A phenylalanine on a surface loop, next to a proline, marks this binding site on the PpiC domain of the chaperone SurA from Bordetella avium. An 89-residue minibinder directed at the site was varied one substitution at a time, and each design was compared with the current lead, the best design up to that point. All structures and binding effects were computed rather than measured, so they may be mistaken.

Target sequence: VTQTHARHILIKTSAVMSDQQARQRLEQVRQRLESGSAKFEDMARQYSQDATAPQGGDLGWVNPGEMVPSFEAAMNSLKPGEISQPVESPFGWHLVQVLE

Starting binder and first lead: MLRLEIVIEGPMDRLDILADGRVVETLPADRPQRHNVRVADTDILVFRMVANGKSADLQLPDNVLRILKEEGRSLTLDFGTIGARIEIQ

Computed backbone of the complex, before any changes:
Amino acid sequence: VTQTHARHILIKTSAVMSDQQARQRLEQVRQRLESGSAKFEDMARQYSQDATAPQGGDLGWVNPGEMVPSFEAAMNSLKPGEISQPVESPFGWHLVQVLE
Amino acid sequence: MLRLEIVIEGPMDRLDILADGRVVETLPADRPQRHNVRVADTDILVFRMVANGKSADLQLPDNVLRILKEEGRSLTLDFGTIGARIEIQ
């Protein structure tokens, strides 16, 4: 059984934040992360609406079956250091990064 | 009987429990709360998280389900925003 150390940024969808708006905002964040102009932990503190935001989005070590399928699939497709495209869940949209 | 403690930390519209593809429980999850649930033994156990008109299914790993059935242990699932932490008691 392989555990994965990952972190994420969540932008929730709501009556005032559509799927498209959330995706677009995360793509802008992703571009800043990929360019090196921002740190993931700072973007999580600034943008994430998950309880992990103060800890830079850190999920700790994740076991198989603990994350919703779309998130788990994205997480499992990443090499250490890589950041996903925006990934949907019932709560909104996520960027995920695998650390180990 | 499978004994489950469901802890809701990340509110959602509801949580469905499916046994062998059939909904056997629908639980309110709109605020932090706990549910103690007993489910008849099954081959596939799924937790359907429902929010914002969308849903996602978390299937309990087969090895965990086997432990509950064979060893008579219970399970705690702590539901957050993106999934659940799973702990065998």

## Design 1: K54->I

The binder with K54->I was predicted to underperform the current lead by a wide margin. On binder strand 6, K54 had formed salt bridges with target D19 and E88 while resting against target P90. Isoleucine kept the proline contact but had no charge to offer the acidic pair, which probably explained the drop. Binder A51 also lost touch with the target's loop phenylalanine, F91.

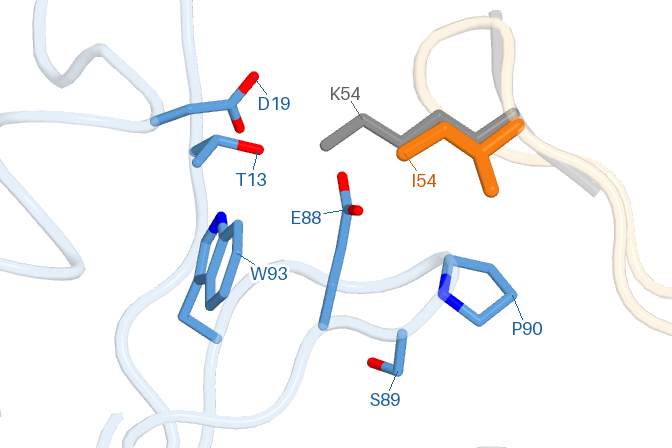
K54->I is shown with the old side chain in gray, the new one in orange and target residues, including D19, E88 and P90, in blue. These views use one predicted model apiece and draw its polar contacts as dashes; the discussion ignores those that don't recur across predictions.

## Design 2: I86->E

I86->E made predicted binding weaker. On binder strand 8, I86 had lain against target E66 and hydrogen-bonded to it through its own backbone. The new glutamate only grazed target G65 and E66, perhaps because neighbouring negative charges repel.

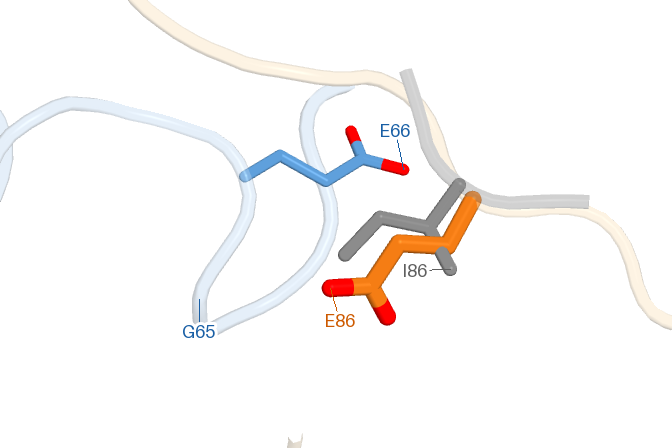
I86->E appears beside target G65 and E66.

## Design 3: R85->M

Introducing R85->M was expected to lower binding sharply. R85, also on strand 8, had made a salt bridge with target E66 and a hydrogen bond to the backbone of target L59. Methionine, long and flexible but with no charge or side-chain hydrogen-bond donor, merely brushed E66.

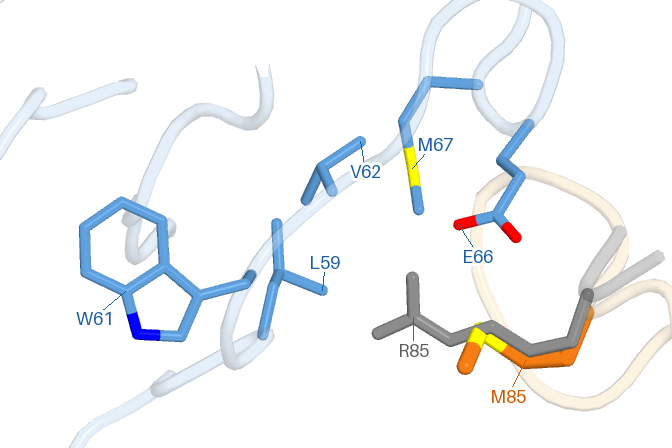
R85->M is drawn with target L59, W61, V62, E66 and M67.

## Design 4: R85->Y

The binder with R85->Y fell far short of the current lead in predicted binding. Although tyrosine can donate a hydrogen bond, it did not reproduce arginine's bond to target L59 and hardly met target E66. As with methionine, bulk seemed a poor replacement for arginine's charged tip.

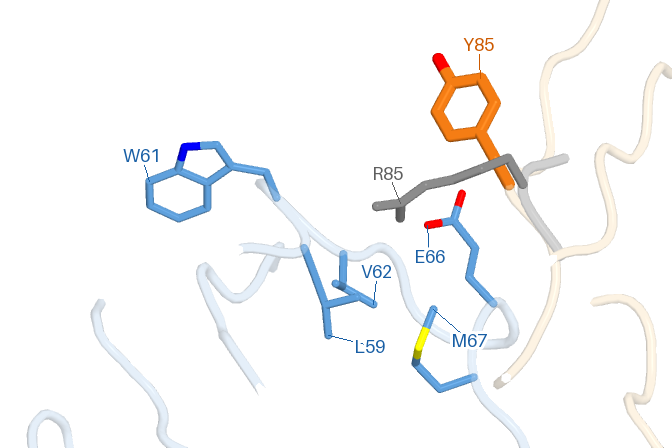
R85->Y is shown near target L59, W61 and E66.

## Design 5: T81->A

T81->A made little difference to modelled binding, and the lead stayed unchanged. In a binder loop, T81 had nestled against target L10 and F91 and hydrogen-bonded to target D50. Alanine kept only faint contact with these residues, suggesting that threonine's interactions added little net benefit. A hydrogen bond at an interface often just replaces one with water.

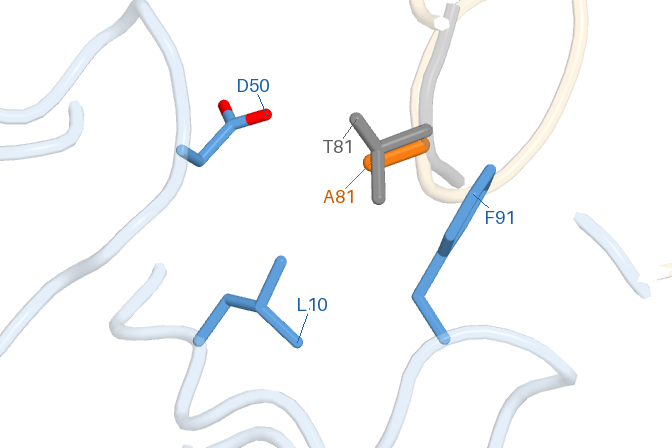
T81->A appears among target L10, D50 and F91.

## Design 6: I82->A

Introducing I82->A was predicted to raise binding greatly. Binder loop residue I82 had touched target M67, V68, F71 and H94, with a hydrogen bond joining its backbone to that of V68. Alanine kept that bond and the F71 contact but gave up the other packing, and binder A51 lost contact with target F91.

Shedding contacts does not itself explain a gain. Possibly the branched isoleucine had crowded a spot where the backbones needed to approach closely. This design became the current lead, and A82 was carried forward.

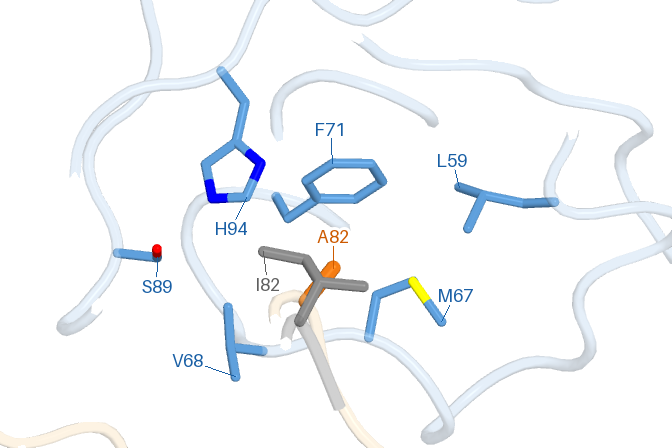
I82->A is drawn with target residues including M67, V68, F71 and H94.

## Design 7: T81->S

The binder with T81->S roughly matched the current lead in computed binding and was not adopted. Serine preserved the hydrogen bond to target D50 and the contact with target F91, but lacked threonine's methyl group and its contact with target L10. Together with alanine, it suggested that several small residues suited this position.

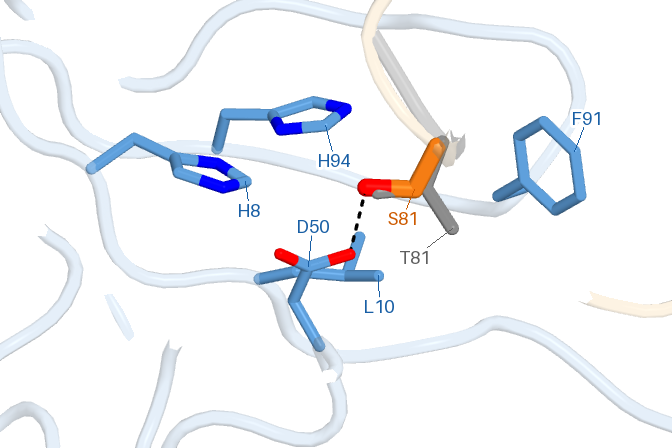
T81->S is shown with target H8, L10, D50, F91 and H94.

## Design 8: K54->F

K54->F made predicted binding much weaker. The variant could not be placed reliably on the target, so its contacts were uncertain. Phenylalanine cannot supply lysine's salt bridges to target D19 and E88, making the missing charge a plausible cause, as it was for isoleucine.

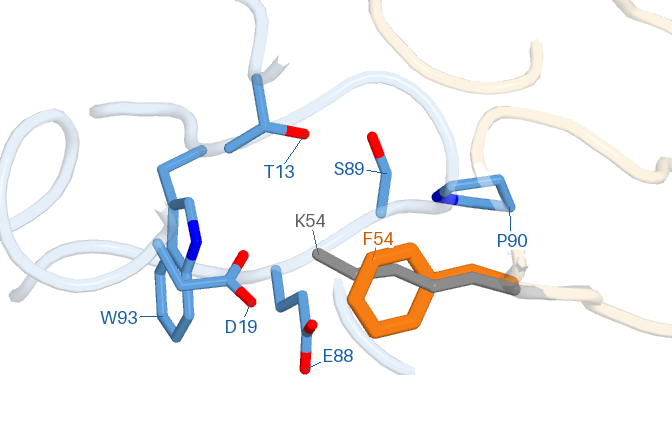
The K54->F variant is overlaid on the earlier design's pose, near target D19, E88 and P90.

## Design 9: L58->F

Introducing L58->F lowered modelled binding substantially. In the current lead, this strand 6 leucine lay against target E66 and M67, whereas phenylalanine met G65 and E66. Binder I86 lost its packing against E66, and new contacts from binder N52 to the target T13 backbone and binder T81 to target D50 did not compensate. The rigid ring may have fitted poorly beside M67 and disturbed its neighbours.

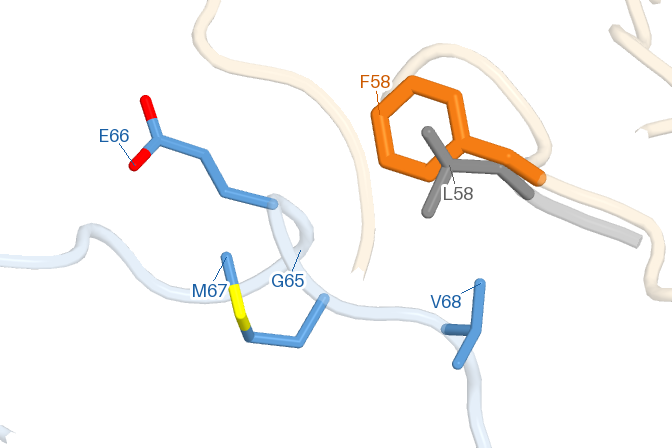
L58->F appears alongside target G65, E66, M67 and V68.

## Design 10: N52->R

The binder with N52->R was predicted to trail the current lead. From a binder loop, N52 had hydrogen-bonded to the backbone of target P90. The longer arginine leaned on target S14 instead, apparently a poor exchange for a short polar side chain with suitable reach.

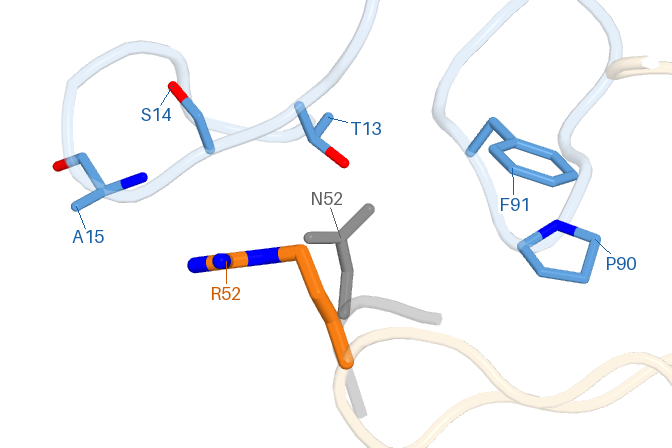
N52->R is drawn with target T13, S14, A15, P90 and F91.

## Design 11: D57->M

D57->M made computed binding far weaker. At this strand 6 position, both aspartate and methionine only skimmed target P69, so the direct contacts did not explain the result. Neighbouring binder L58 lost its contact with target M67, hinting at an indirect effect.

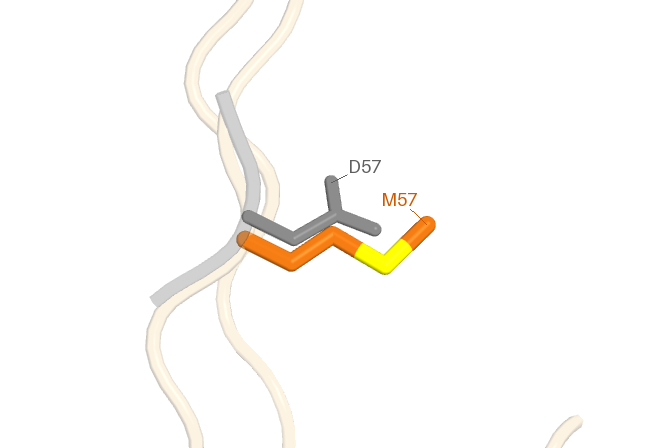
D57->M is shown with no target residue near enough to draw.

## Design 12: A84->L

Introducing A84->L was expected to reduce binding severely. Like alanine, leucine kept the main-chain hydrogen bond linking this strand 8 position to target E66. However, binder I86 lost both its hydrogen bond and its packing with E66, suggesting that the larger side chain unsettled the strand further along.

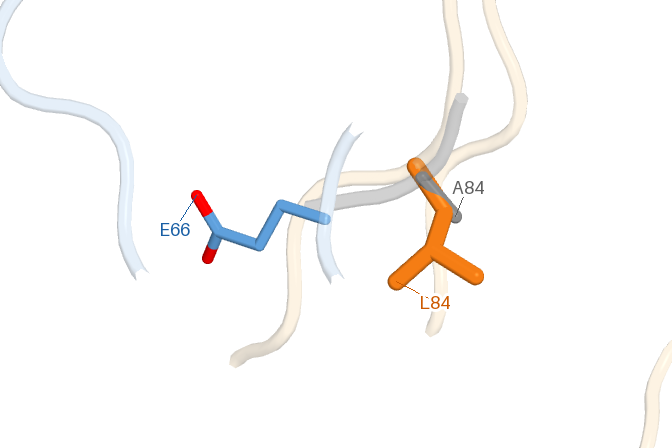
A84->L appears next to target E66.

## Design 13: I86->K

The binder with I86->K underperformed the current lead in the predictions. Lysine traded isoleucine's contacts with target E66 for a hydrogen bond to the target G65 backbone. Binder R85 gained packing against E66 but lost a hydrogen bond it had made in the lead to the target W61 backbone. Since neither charge helped at position 86, nonpolar packing seemed the better fit.

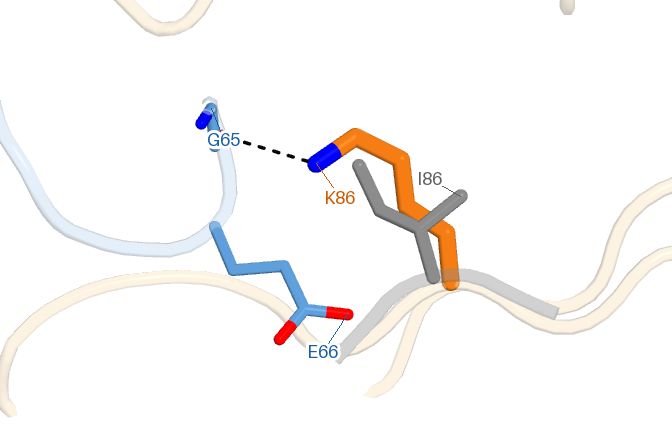
I86->K is drawn beside target G65 and E66.

## Design 14: R85->G

R85->G made modelled binding much weaker. Arginine's salt bridge to target E66 and its hydrogen bonds to the target L59 and W61 backbones disappeared. Glycine found no lasting contact, and the binder sat differently on the target. Its flexibility may have compounded the loss of charge common to the replacements at this position.

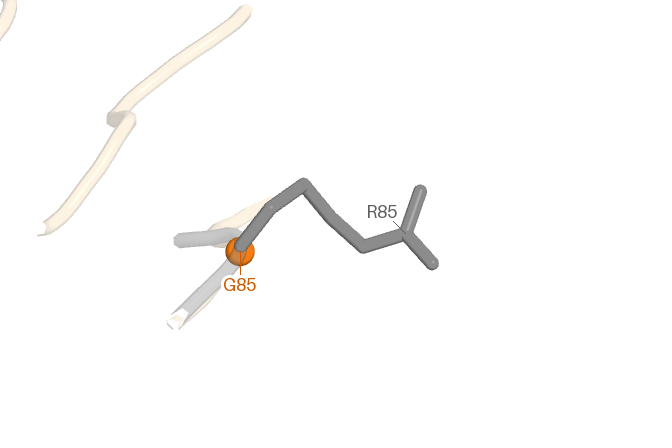
R85->G is shown with the old binder overlaid on the new pose and no target residue close enough to draw.

## Design 15: K54->L

Introducing K54->L was predicted to lower binding steeply. Leucine still touched target P90, but the salt bridges to target D19 and E88 were gone. This echoed isoleucine and supported the inference that hydrophobic contact alone could not stand in for lysine's charge.

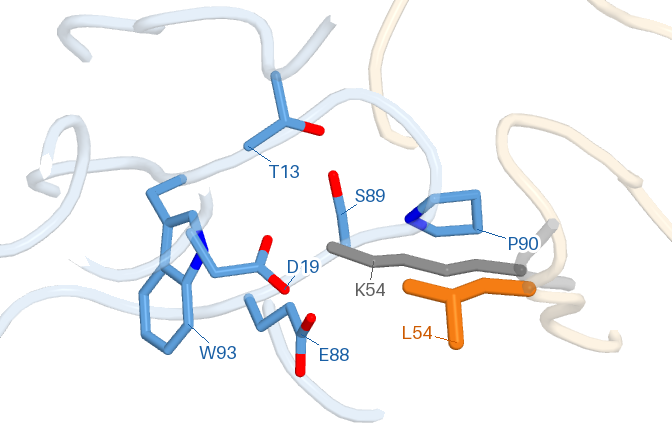
K54->L appears with target residues including D19, E88 and P90.

## Design 16: T81->K

The binder with T81->K was computed to bind far less well than the current lead. Lysine gave up threonine's contacts with target L10, D50 and F91 without settling on another partner. Binder L58 and I86 also lost their packing against target M67 and E66, respectively. Given the tolerance for alanine and serine, lysine was probably too long or too costly to bury, despite the nearby aspartate.

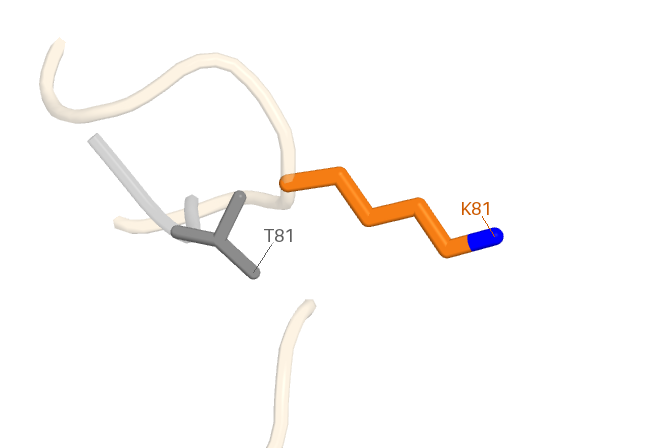
T81->K is shown with the old binder superimposed on the new pose and no target residue within drawing range.

## Design 17: G10->A

G10->A made predicted binding stronger. In a binder loop, glycine had scarcely reached target F91, whereas alanine rested against it. The added methyl group likely filled a small gap beside the ring, and binder T81 also gained packing against target D50. This design became the current lead, carrying both A10 and A82.

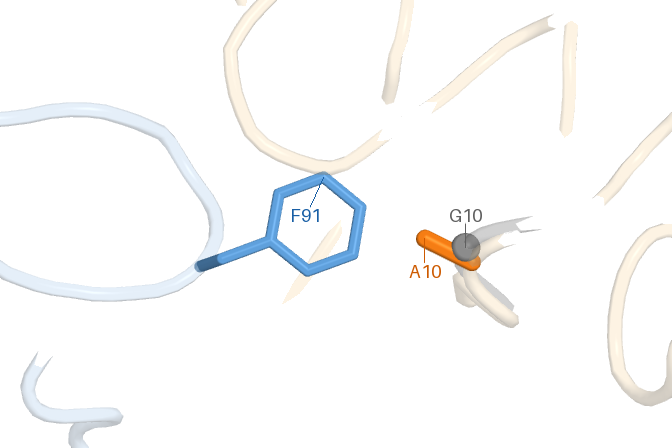
G10->A is drawn next to target F91.

## Design 18: G83->A

Introducing G83->A was expected to lower binding drastically, and the substitution was not kept. This binder loop glycine had only lightly touched target E66, M67 and V68. The variant gave no dependable binding arrangement, leaving the cause uncertain. The loop may have needed a backbone shape that favors glycine, or lacked room for a methyl group.

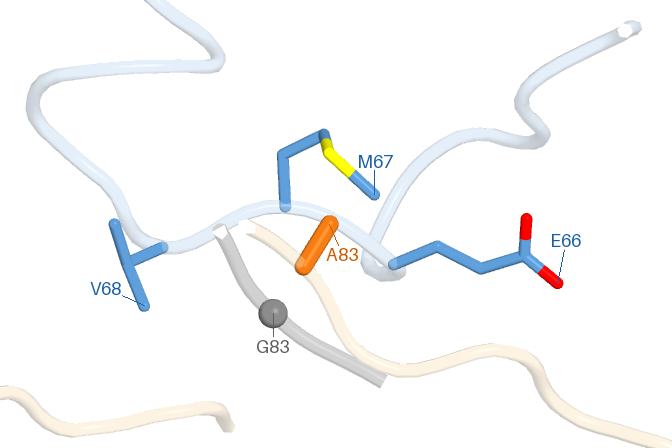
The G83->A variant is overlaid on the earlier design's pose, beside target E66, M67 and V68.

## The final design

Design 17, with G10->A/I82->A, was the best overall. It ranked far above the starting binder in predicted binding, and its interface was modelled with confidence.

Final sequence: MLRLEIVIEAPMDRLDILADGRVVETLPADRPQRHNVRVADTDILVFRMVANGKSADLQLPDNVLRILKEEGRSLTLDFGTAGARIEIQ

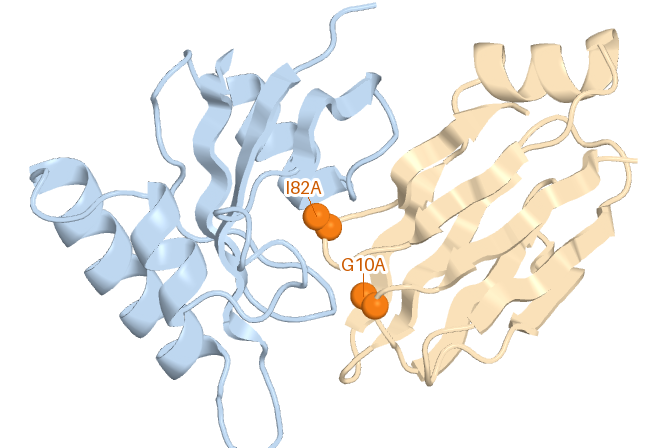
The whole final complex is shown with the target in pale blue, the binder in pale orange and the side chains changed by G10->A/I82->A as orange spheres.

## What this target wants from a binder

The predictions favored nonpolar cover for the target's P90 and F91 loop. Binder A10, M12 and M49 met the phenylalanine, A51 and A56 met the proline, and the short, polar N52 bonded to the proline's backbone. They also strongly favored positive side chains at binder K54, facing target D19 and E88, and at R85. That arginine bonded to the target L59 backbone, although its earlier salt bridge to target E66 was absent from the final model.

Along target E66 to V68, the predictions favored backbone hydrogen bonds from small residues, with alanine at binder positions 82 and 84 and glycine between them. Aliphatic side chains suited binder L58 against target M67 and binder I86 against target E66, while position 81 accepted threonine, serine or alanine.

On the binder, the predictions argued against uncharged replacements at 54 and 85, charge at 86, an aromatic ring at 58, and larger side chains at 52 or from 81 through 84. They also favored keeping D57 and G83, even though both made little direct contact with the target.